Engineer: The target is a biotin attachment protein, or possibly one domain of it: MAEYTVVLPQYGMGMQDGEIVRWLKQPGDVVNEGDTLVEVEAAKTTVEVPSPVSGTLTRIVAEVGETIDVRAPIAIIETA

The starting binder is this nanobody: QVQLVESGGGLVQPGGSLRLSCAASGFTSDIEVIAWFRQAPGKEREGVSWLNIETGRATYVDSVKDRFTISRHNANNTVYLQMNMLKPEDTAIYYCAAALPDENSEYYIIFSYWGQGTQVTVSS

Predicted starting complex, target first:
């Protein structure tokens, strides 16, 4: 069983952070690779963060309304 | 030989402080993230704080924000977790872990290297 720490990706040169707008998945949800996990507002643009793996979303680290640095943890996904 | 060694655990009263150390040695490539995890009796292991080594940026879970501080000492690749205003709920085995860039992607971090853990007990 492997644990993946999902981080906020850098979507553009100079992006330093983003604000969590809404989660489309909740702890306990099964996710497939590519599913949108969360919407983030960065540089006045909303971007979608996809699940990088198939598994179970077990924890949300970054809550709605928080501003999170690029590369900082936002969620935990566990695979079988 | 790659090693992560935790130290600094112990027994403290509620409201007390402890400083945990994580000494990393034997790594031939740069570490991307050092993190602290904890496992309380009967609970799953959970991440507590993450430090990006290159940028110095720190991340904390809500339950420890403003009480815990993760920091780095440049000389020996040692990472600290300063724990203030400790509560009985902070009682756990604390582990440090390291993530190297080779196993990571732009979307995730994996911690492949783990210490043996250090016990923190917060009790009257």
């Amino acid at each position: 069983m492997a644990e993946y720490t999902v981080v906020l990706p850098q979507y553009g040169m100079g992006m330093q952070d983003g604000e969590i707008v809404r989660w489309l998945k909740q702890p306990g949800d099964v996710v497939n690779e590519g599913d949108t996990l969360v919407e983030v507002e960065a540089a006045k643009t909303t971007v979608e963060v996809p699940s990088p793996v198939s598994g179970t979303l077990t924890r949300i680290v970054a809550e709605v309304g928080e501003t999170i640095d690029v590369r900082a943890p936002i969620a935990i996904i566990e695979t079988a | 030989q790659v090693q992560l060694v935790e130290s600094g655990g112990g027994l403290v009263q509620p409201g007390g402080s402890l400083r945990l150390s994580c000494a990393a040695s034997g790594f031939t490539s740069d570490i991307e993230v050092i993190a602290w995890f904890r496992q309380a009796p009967g609970k799953e292991r959970e991440g507590v704080s993450w430090l990006n080594i290159e940028t110095g940026r720190a991340t904390y879970v809500d339950s420890v924000k403003d009480r815990f501080t993760i920091s780095r000492h440049n000389a020996n690749n040692t990472v600290y977790l300063q724990m203030n205003m400790l509560k009985p709920e902070d009682t756990a085995i604390y582990y440090c872990a390291a993530a190297l860039p080779d196993e990571n992607s732009e979307y995730y971090i994996i911690f492949s290297y783990w210490g043996q853990g250090t016990q923190v007990t917060v009790s009257s």

With each chain numbered sequentially, where do they meet?

Analyst: All the structures and outcomes here are computed rather than measured. The nanobody's CDR3 loop lies along a target strand, with binder Tyr107 and Ile109 hydrogen bonding, backbone to backbone, to target Val7 and Thr5. Binder Tyr107, Tyr108 and Ile110 together cover target Tyr4, Pro9, Pro50 and Pro52. Target Arg71 meets Glu32 of CDR1 and the CDR3 backbone, while CDR2 rests against target Val61, Asp69 and Pro73. The framework adds salt bridges to target Arg59 and Glu66.

Engineer: The first step is Ile109Leu in the binder's CDR3. What happens?

Analyst: Predicted affinity increases, and this becomes the current lead. Leucine keeps the backbone bond to target Thr5 and the contact with Val7, and also leans against Thr5. Binder Trp50 gains contact with target Thr5 and Ile76, while binder Ile110 leaves target Tyr4. Moving the side chain's branch point may improve the fit in this setting.

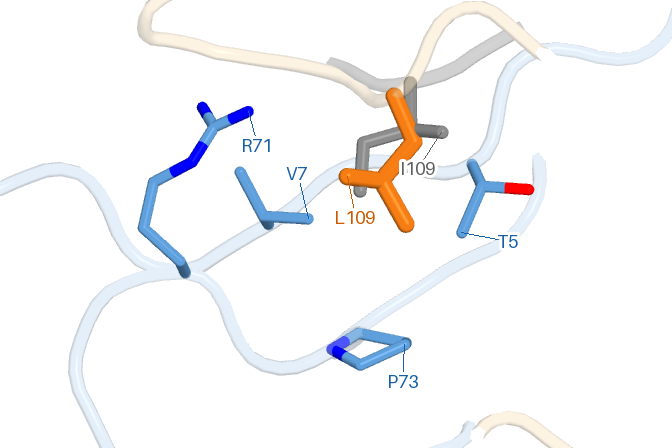
Ile109Leu near target Thr5, Val7, Arg71 and Pro73, with the old side chain gray, the new one orange and target residues blue. Throughout, dashed lines are the polar contacts of just the one model drawn; the description keeps to bonds found in a majority of the models.

Engineer: What about Pro101Arg with Leu109Ile, both in CDR3?

Analyst: Predicted binding is weaker, so the lead stays. Neither proline nor arginine at 101 holds a target contact. Ile109 still touches target Thr5 and Val7, but binder Trp50 loses its new contacts. Binder Arg45 gains a salt bridge to target Glu3, while binder Asp62 nears the like-charged target Glu66. Either mutation could be responsible.

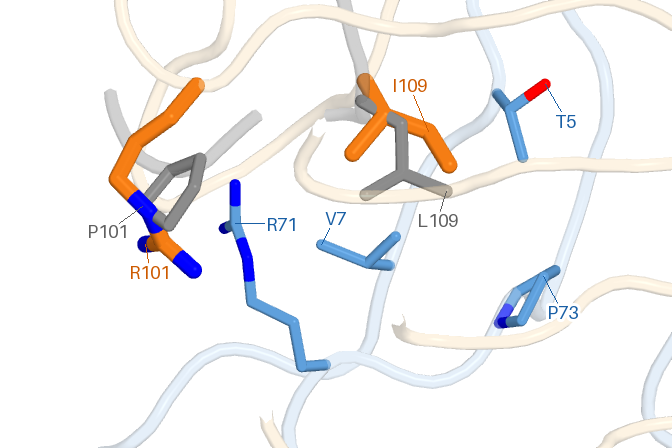
Leu109Ile and Pro101Arg, with target Thr5, Val7, Arg71 and Pro73.

Engineer: And Leu109Ile paired with Ser112Asp?

Analyst: That pair is computed to be unfavorable and is dropped. Position 112 has no lasting target contact either way. Ile109 keeps its backbone bond, but both it and binder Trp50 stop nestling against target Thr5. Looser packing there may contribute, though the added charge could matter too.

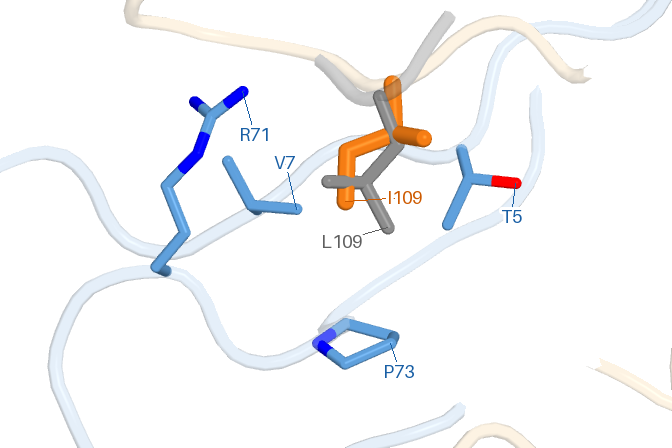
Leu109Ile beside target Thr5, Val7, Arg71 and Pro73.

Engineer: What does Tyr108Asp do in CDR3?

Analyst: Predicted affinity decreases sharply, so tyrosine stays. Its ring lies against target Tyr4 and Pro52. Aspartate still reaches Pro52 and gains a backbone hydrogen bond to target Arg71, but loses Tyr4. A small, charged group is probably a poor cover for this largely nonpolar patch.

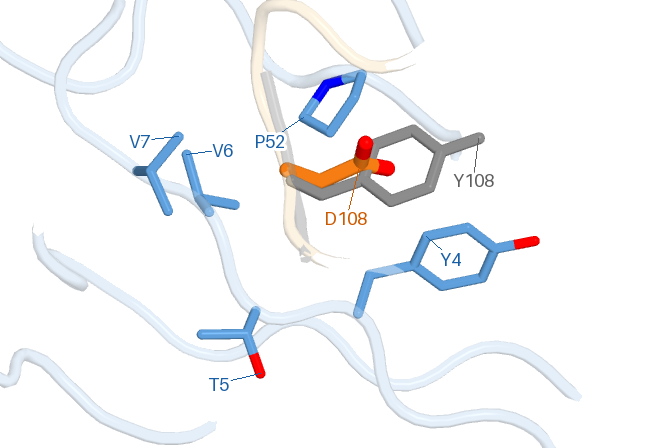
Tyr108Asp with target Tyr4, Thr5, Val6, Val7 and Pro52.

Engineer: How does Glu32Trp in CDR1 fare?

Analyst: It is predicted to be strongly deleterious and is not kept. Glutamate forms a salt bridge with target Arg71, whereas tryptophan only rests against it. The backbone hydrogen bonds from binder Ser105 and Glu106 to Arg71 also disappear, suggesting that Glu32 helps position the arginine for CDR3.

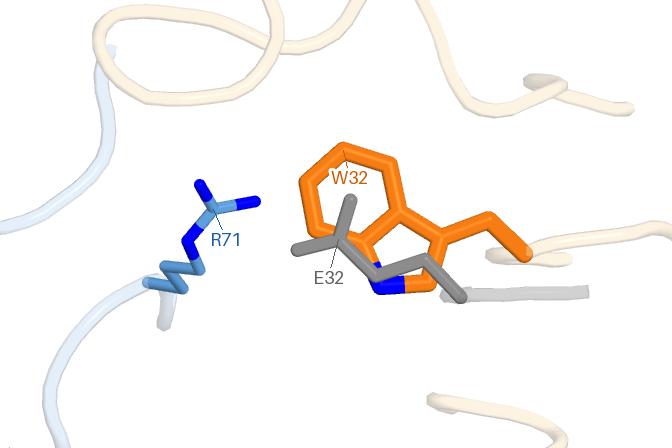
Glu32Trp next to target Arg71.

Engineer: Next come Asp30Leu in CDR1 and Ala99Ser in CDR3.

Analyst: This design is expected to be a stronger binder, and both mutations join Leu109 in the current lead. Neither position has a steady hold on the target, before or after. Binder Ile110 regains target Tyr4, while binder Trp50 loses target Thr5 and Ile76. These shifts do not explain the gain, and neither mutation can be credited alone.

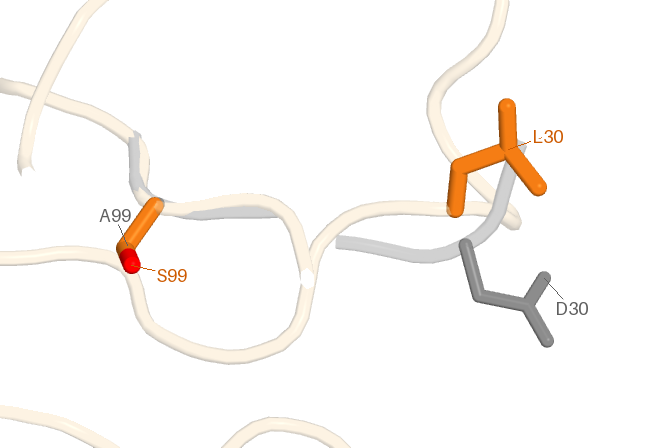
Asp30Leu and Ala99Ser, with the old binder laid onto the new pose and no target residue close enough to draw.

Engineer: What follows from Tyr107Leu with Leu109Arg?

Analyst: Predicted binding is much weaker, and the lead is unchanged. Both backbone bonds to the target strand survive. However, Leu107 reaches target Pro9 and Pro52 without Pro50, and Arg109 gives up packing against target Thr5 while bringing positive charge near target Arg71. Lost coverage and repulsion are both plausible causes.

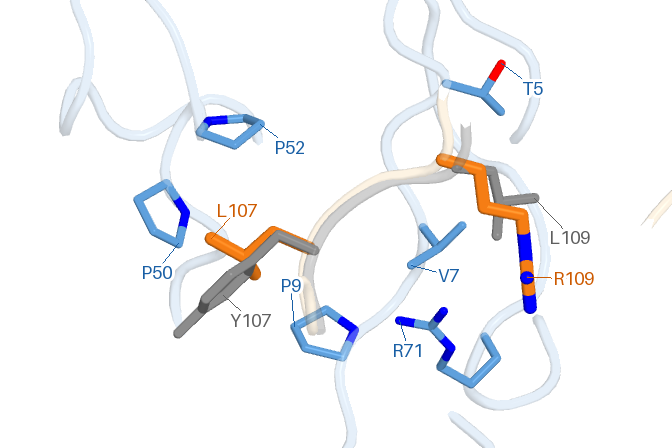
Tyr107Leu and Leu109Arg among target Thr5, Val7, Pro9, Pro50, Pro52 and Arg71.

Engineer: And Gly56Asp in CDR2, together with Leu109Ile?

Analyst: The combination is predicted to be beneficial, so the current lead now carries Leu30, Asp56 and Ser99, with isoleucine back at 109. Position 56 makes no persistent target contact as either residue, and Ile109 meets target Thr5 and Val7 just as leucine does, so the contacts offer no explanation. Earlier steps favor leucine, which hints that Asp56 helps, but no variant isolates it.

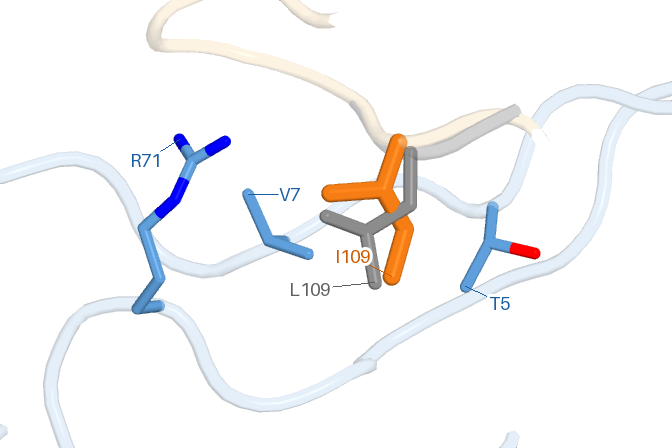
Leu109Ile with target Thr5, Val7 and Arg71.

Engineer: What if Glu32Gly comes with Tyr107Phe?

Analyst: Predicted affinity decreases greatly, and neither is kept. Glycine cannot form the salt bridge to target Arg71, and binder Ser105 loses its bond to that residue too. Phe107 retains the backbone pairing and target Pro9 and Pro52, but misses Pro50. Given Glu32Trp, the missing bridge is a likely contributor, although tyrosine's hydroxyl may also count.

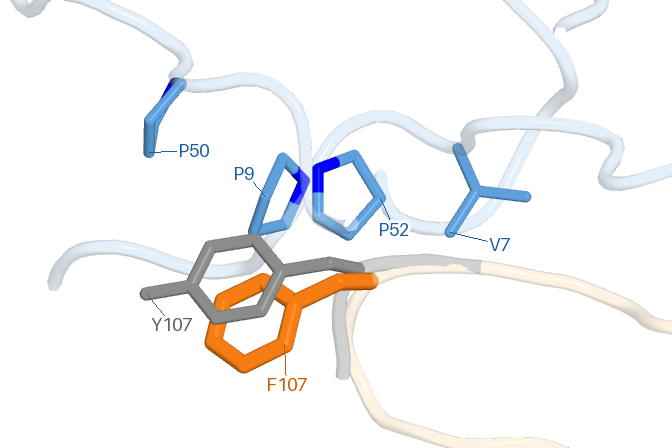
Tyr107Phe against target Val7, Pro9, Pro50 and Pro52.

Engineer: How about Asn104Ile and Tyr108His in CDR3?

Analyst: They are computed to be highly unfavorable, so the lead stands. In the lead, binder Asn104 only grazes target Arg71, while Tyr108 covers target Tyr4 and Pro52. The variant cannot be placed reliably on the target, so its contacts cannot be interpreted.

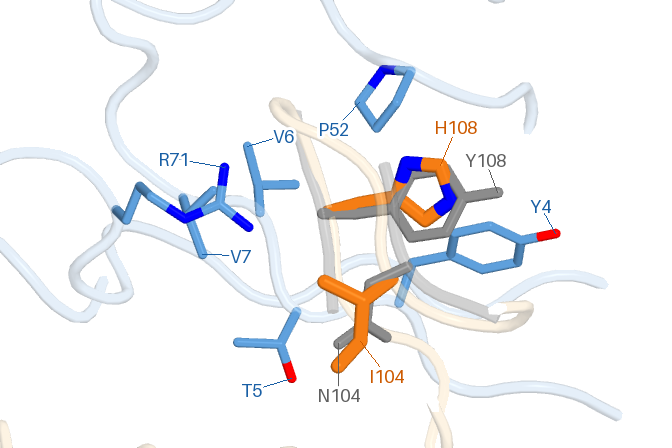
Tyr108His and Asn104Ile, with target Tyr4, Thr5, Val6, Val7, Pro52 and Arg71.

Engineer: Suppose Glu106Arg accompanies Tyr108Asp.

Analyst: The result is expected to be a far weaker binder and is set aside. Position 106 keeps its bond to target Arg71, which uses the backbone. Asp108 also bonds to Arg71 through its backbone, but touches neither target Tyr4 nor Pro52. Tyr108Asp alone is costly in an earlier lead, so it may account for much of this.

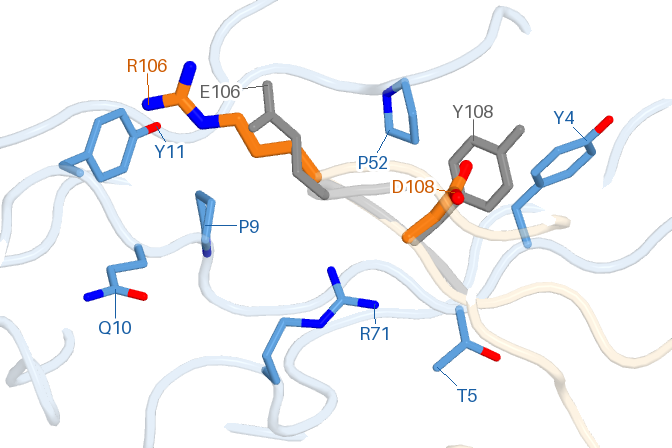
Tyr108Asp and Glu106Arg near target residues including Tyr4, Pro9, Pro52 and Arg71.

Engineer: What about Asn52Trp in CDR2 with Ile110Ser in CDR3?

Analyst: Predicted binding is far weaker, and both are discarded. Where asparagine just brushes target Arg71, tryptophan presses against Arg71 and Pro73. Ser110 still touches target Tyr4, and the framework gains contacts with target Glu3 and Arg59. The contacts alone do not explain the drop. Tryptophan may crowd the site, or serine may bury Tyr4 less well than isoleucine.

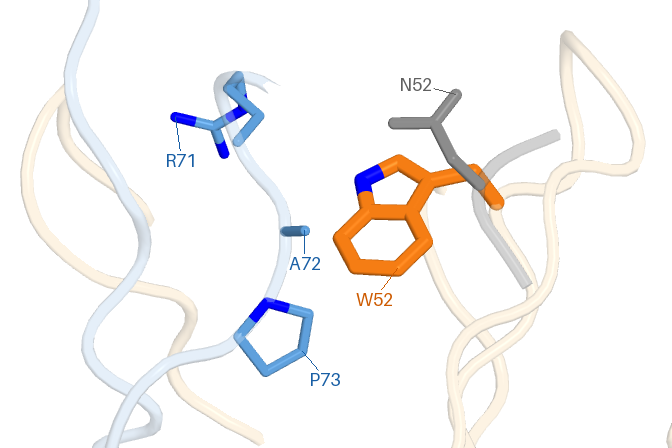
Asn52Trp beside target Arg71, Ala72 and Pro73.

Engineer: And Tyr107Trp with Tyr108Leu?

Analyst: Together they are predicted to be markedly deleterious, so both tyrosines remain. Trp107 keeps the old contacts and extends to target Tyr11 and Val49, while Leu108 still meets target Tyr4 and Pro52. The lead's backbone hydrogen bond from binder Gly47 to target Arg59 is lost. The cause is unclear, but shape may matter more here than reach.

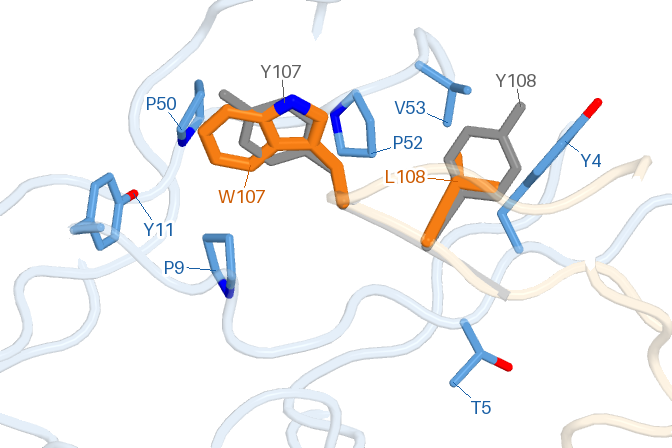
Tyr107Trp and Tyr108Leu among target residues including Tyr4, Pro9, Tyr11, Pro50 and Pro52.

Engineer: What does Glu32Arg do?

Analyst: Predicted affinity decreases steeply, and glutamate stays. The salt bridge to target Arg71 vanishes, and the new arginine finds no stable partner on the target. Binder Tyr107 also loses target Pro50, and the Gly47 bond goes. Charge repulsion may add to the cost, but the missing bridge is what tryptophan, glycine and arginine share.

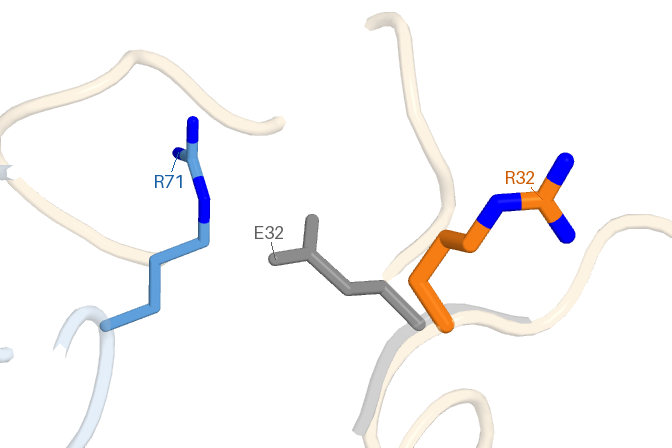
Glu32Arg with target Arg71.

Engineer: How does Thr59Asp in CDR2 turn out?

Analyst: It is computed to be very unfavorable, leaving the lead as it is. Both residues touch target Pro73. Binder Arg57 gains contact with target Ala72, and the Gly47 bond is again lost. A carboxylate probably pays heavily for shedding water beside a nonpolar proline, where threonine can offer a methyl group.

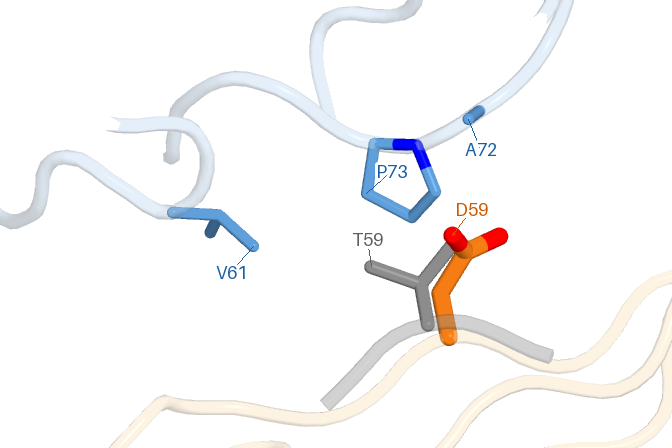
Thr59Asp near target Val61, Ala72 and Pro73.

Engineer: What comes of Asn52Pro with Tyr108Phe?

Analyst: This variant is expected to be a weaker binder and is not carried forward. Phe108 preserves the contacts with target Tyr4 and Pro52, while proline at binder position 52 loses the faint touch on target Arg71. The penalty is smaller than in other steps that alter 108, consistent with a similar ring fitting there. The lost hydroxyl or a proline-constrained CDR2 could explain the decline.

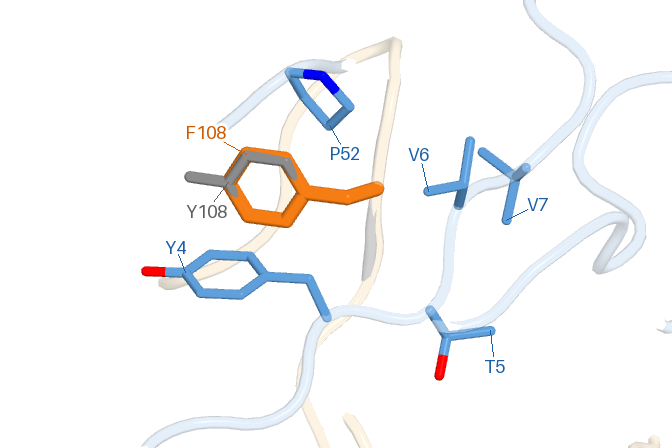
Tyr108Phe alongside target Tyr4, Thr5, Val6, Val7 and Pro52.

Engineer: And Ile110Pro?

Analyst: Predicted binding is much weaker, so isoleucine is retained. Proline leaves target Tyr4 and only skims target Arg71. The framework contacts shift as well, with binder Gly47 bonding to target Glu3 instead of Arg59. Proline restricts the backbone and lacks an amide hydrogen, so it may distort the neighboring strand pairing.

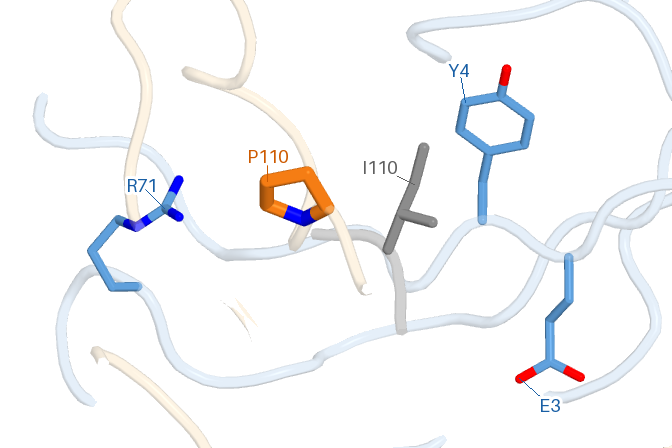
Ile110Pro with target Glu3, Tyr4 and Arg71.

Engineer: What about Arg57Ile in CDR2 with Tyr107Lys?

Analyst: Predicted affinity decreases, and the lead holds. Ile57 still touches target Asp69 but cannot make the salt bridge that arginine forms in the current lead. Lys107 keeps the backbone bond to target Val7 and contact with Pro52, yet loses Pro9 and Pro50. The Gly47 bond also disappears. Either mutation could carry the cost.

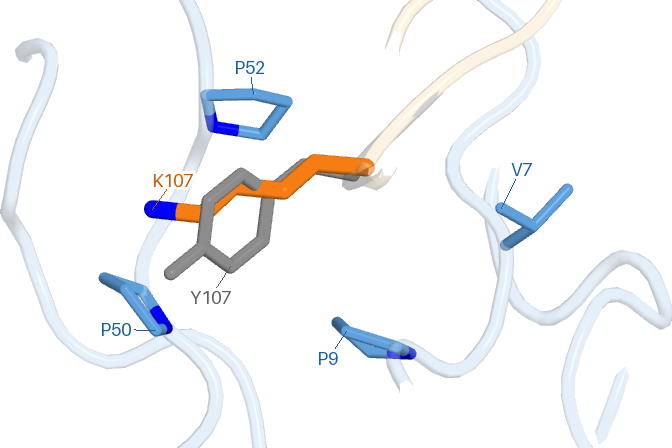
Tyr107Lys near target Val7, Pro9, Pro50 and Pro52.

Engineer: Which design comes out best overall?

Analyst: The lead from the eighth step, which differs from the start by Asp30Leu, Gly56Asp and Ala99Ser: QVQLVESGGGLVQPGGSLRLSCAASGFTSLIEVIAWFRQAPGKEREGVSWLNIETDRATYVDSVKDRFTISRHNANNTVYLQMNMLKPEDTAIYYCAASLPDENSEYYIIFSYWGQGTQVTVSS

It is expected to be a much stronger binder than the starting design, and its interface is predicted with confidence. None of the changed residues steadily contacts the target, so their effects may be indirect, perhaps through loop shape.

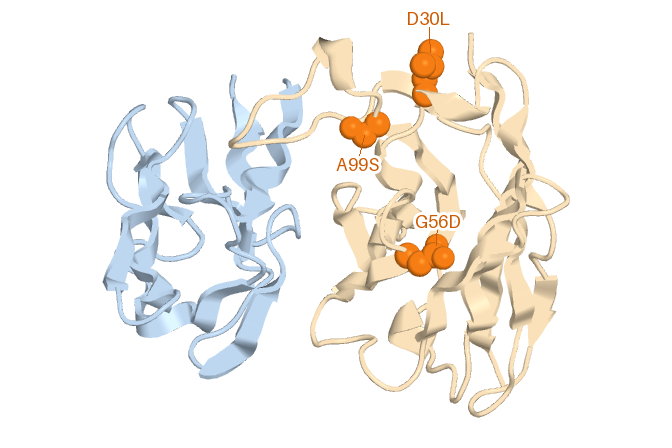
The final complex, with the target pale blue, the binder pale orange and side chains that differ from the start as orange spheres.

Engineer: So what does this target want from a binder?

Analyst: The predictions favor a CDR3 that pairs with the target strand through the backbones of 107 and 109. They favor tyrosine at 107 over target Pro9, Pro50 and Pro52, tyrosine at 108 and isoleucine at 110 against target Tyr4, and leucine or isoleucine at 109. Outside that loop, they favor binder Glu32 opposite target Arg71, binder Thr59 against target Pro73 and, less certainly, binder Arg57 opposite target Asp69. Binder Leu30, Asp56 and Ser99 are favored too, though only ever as parts of paired mutations.

The predictions argue against removing the acid at 32, putting aspartate at 59 or 108, or placing proline at 110. Paired mutations also cast doubt on arginine at 109 and tryptophan at 52 or 107, where reaching more of the target does not bring stronger predicted binding.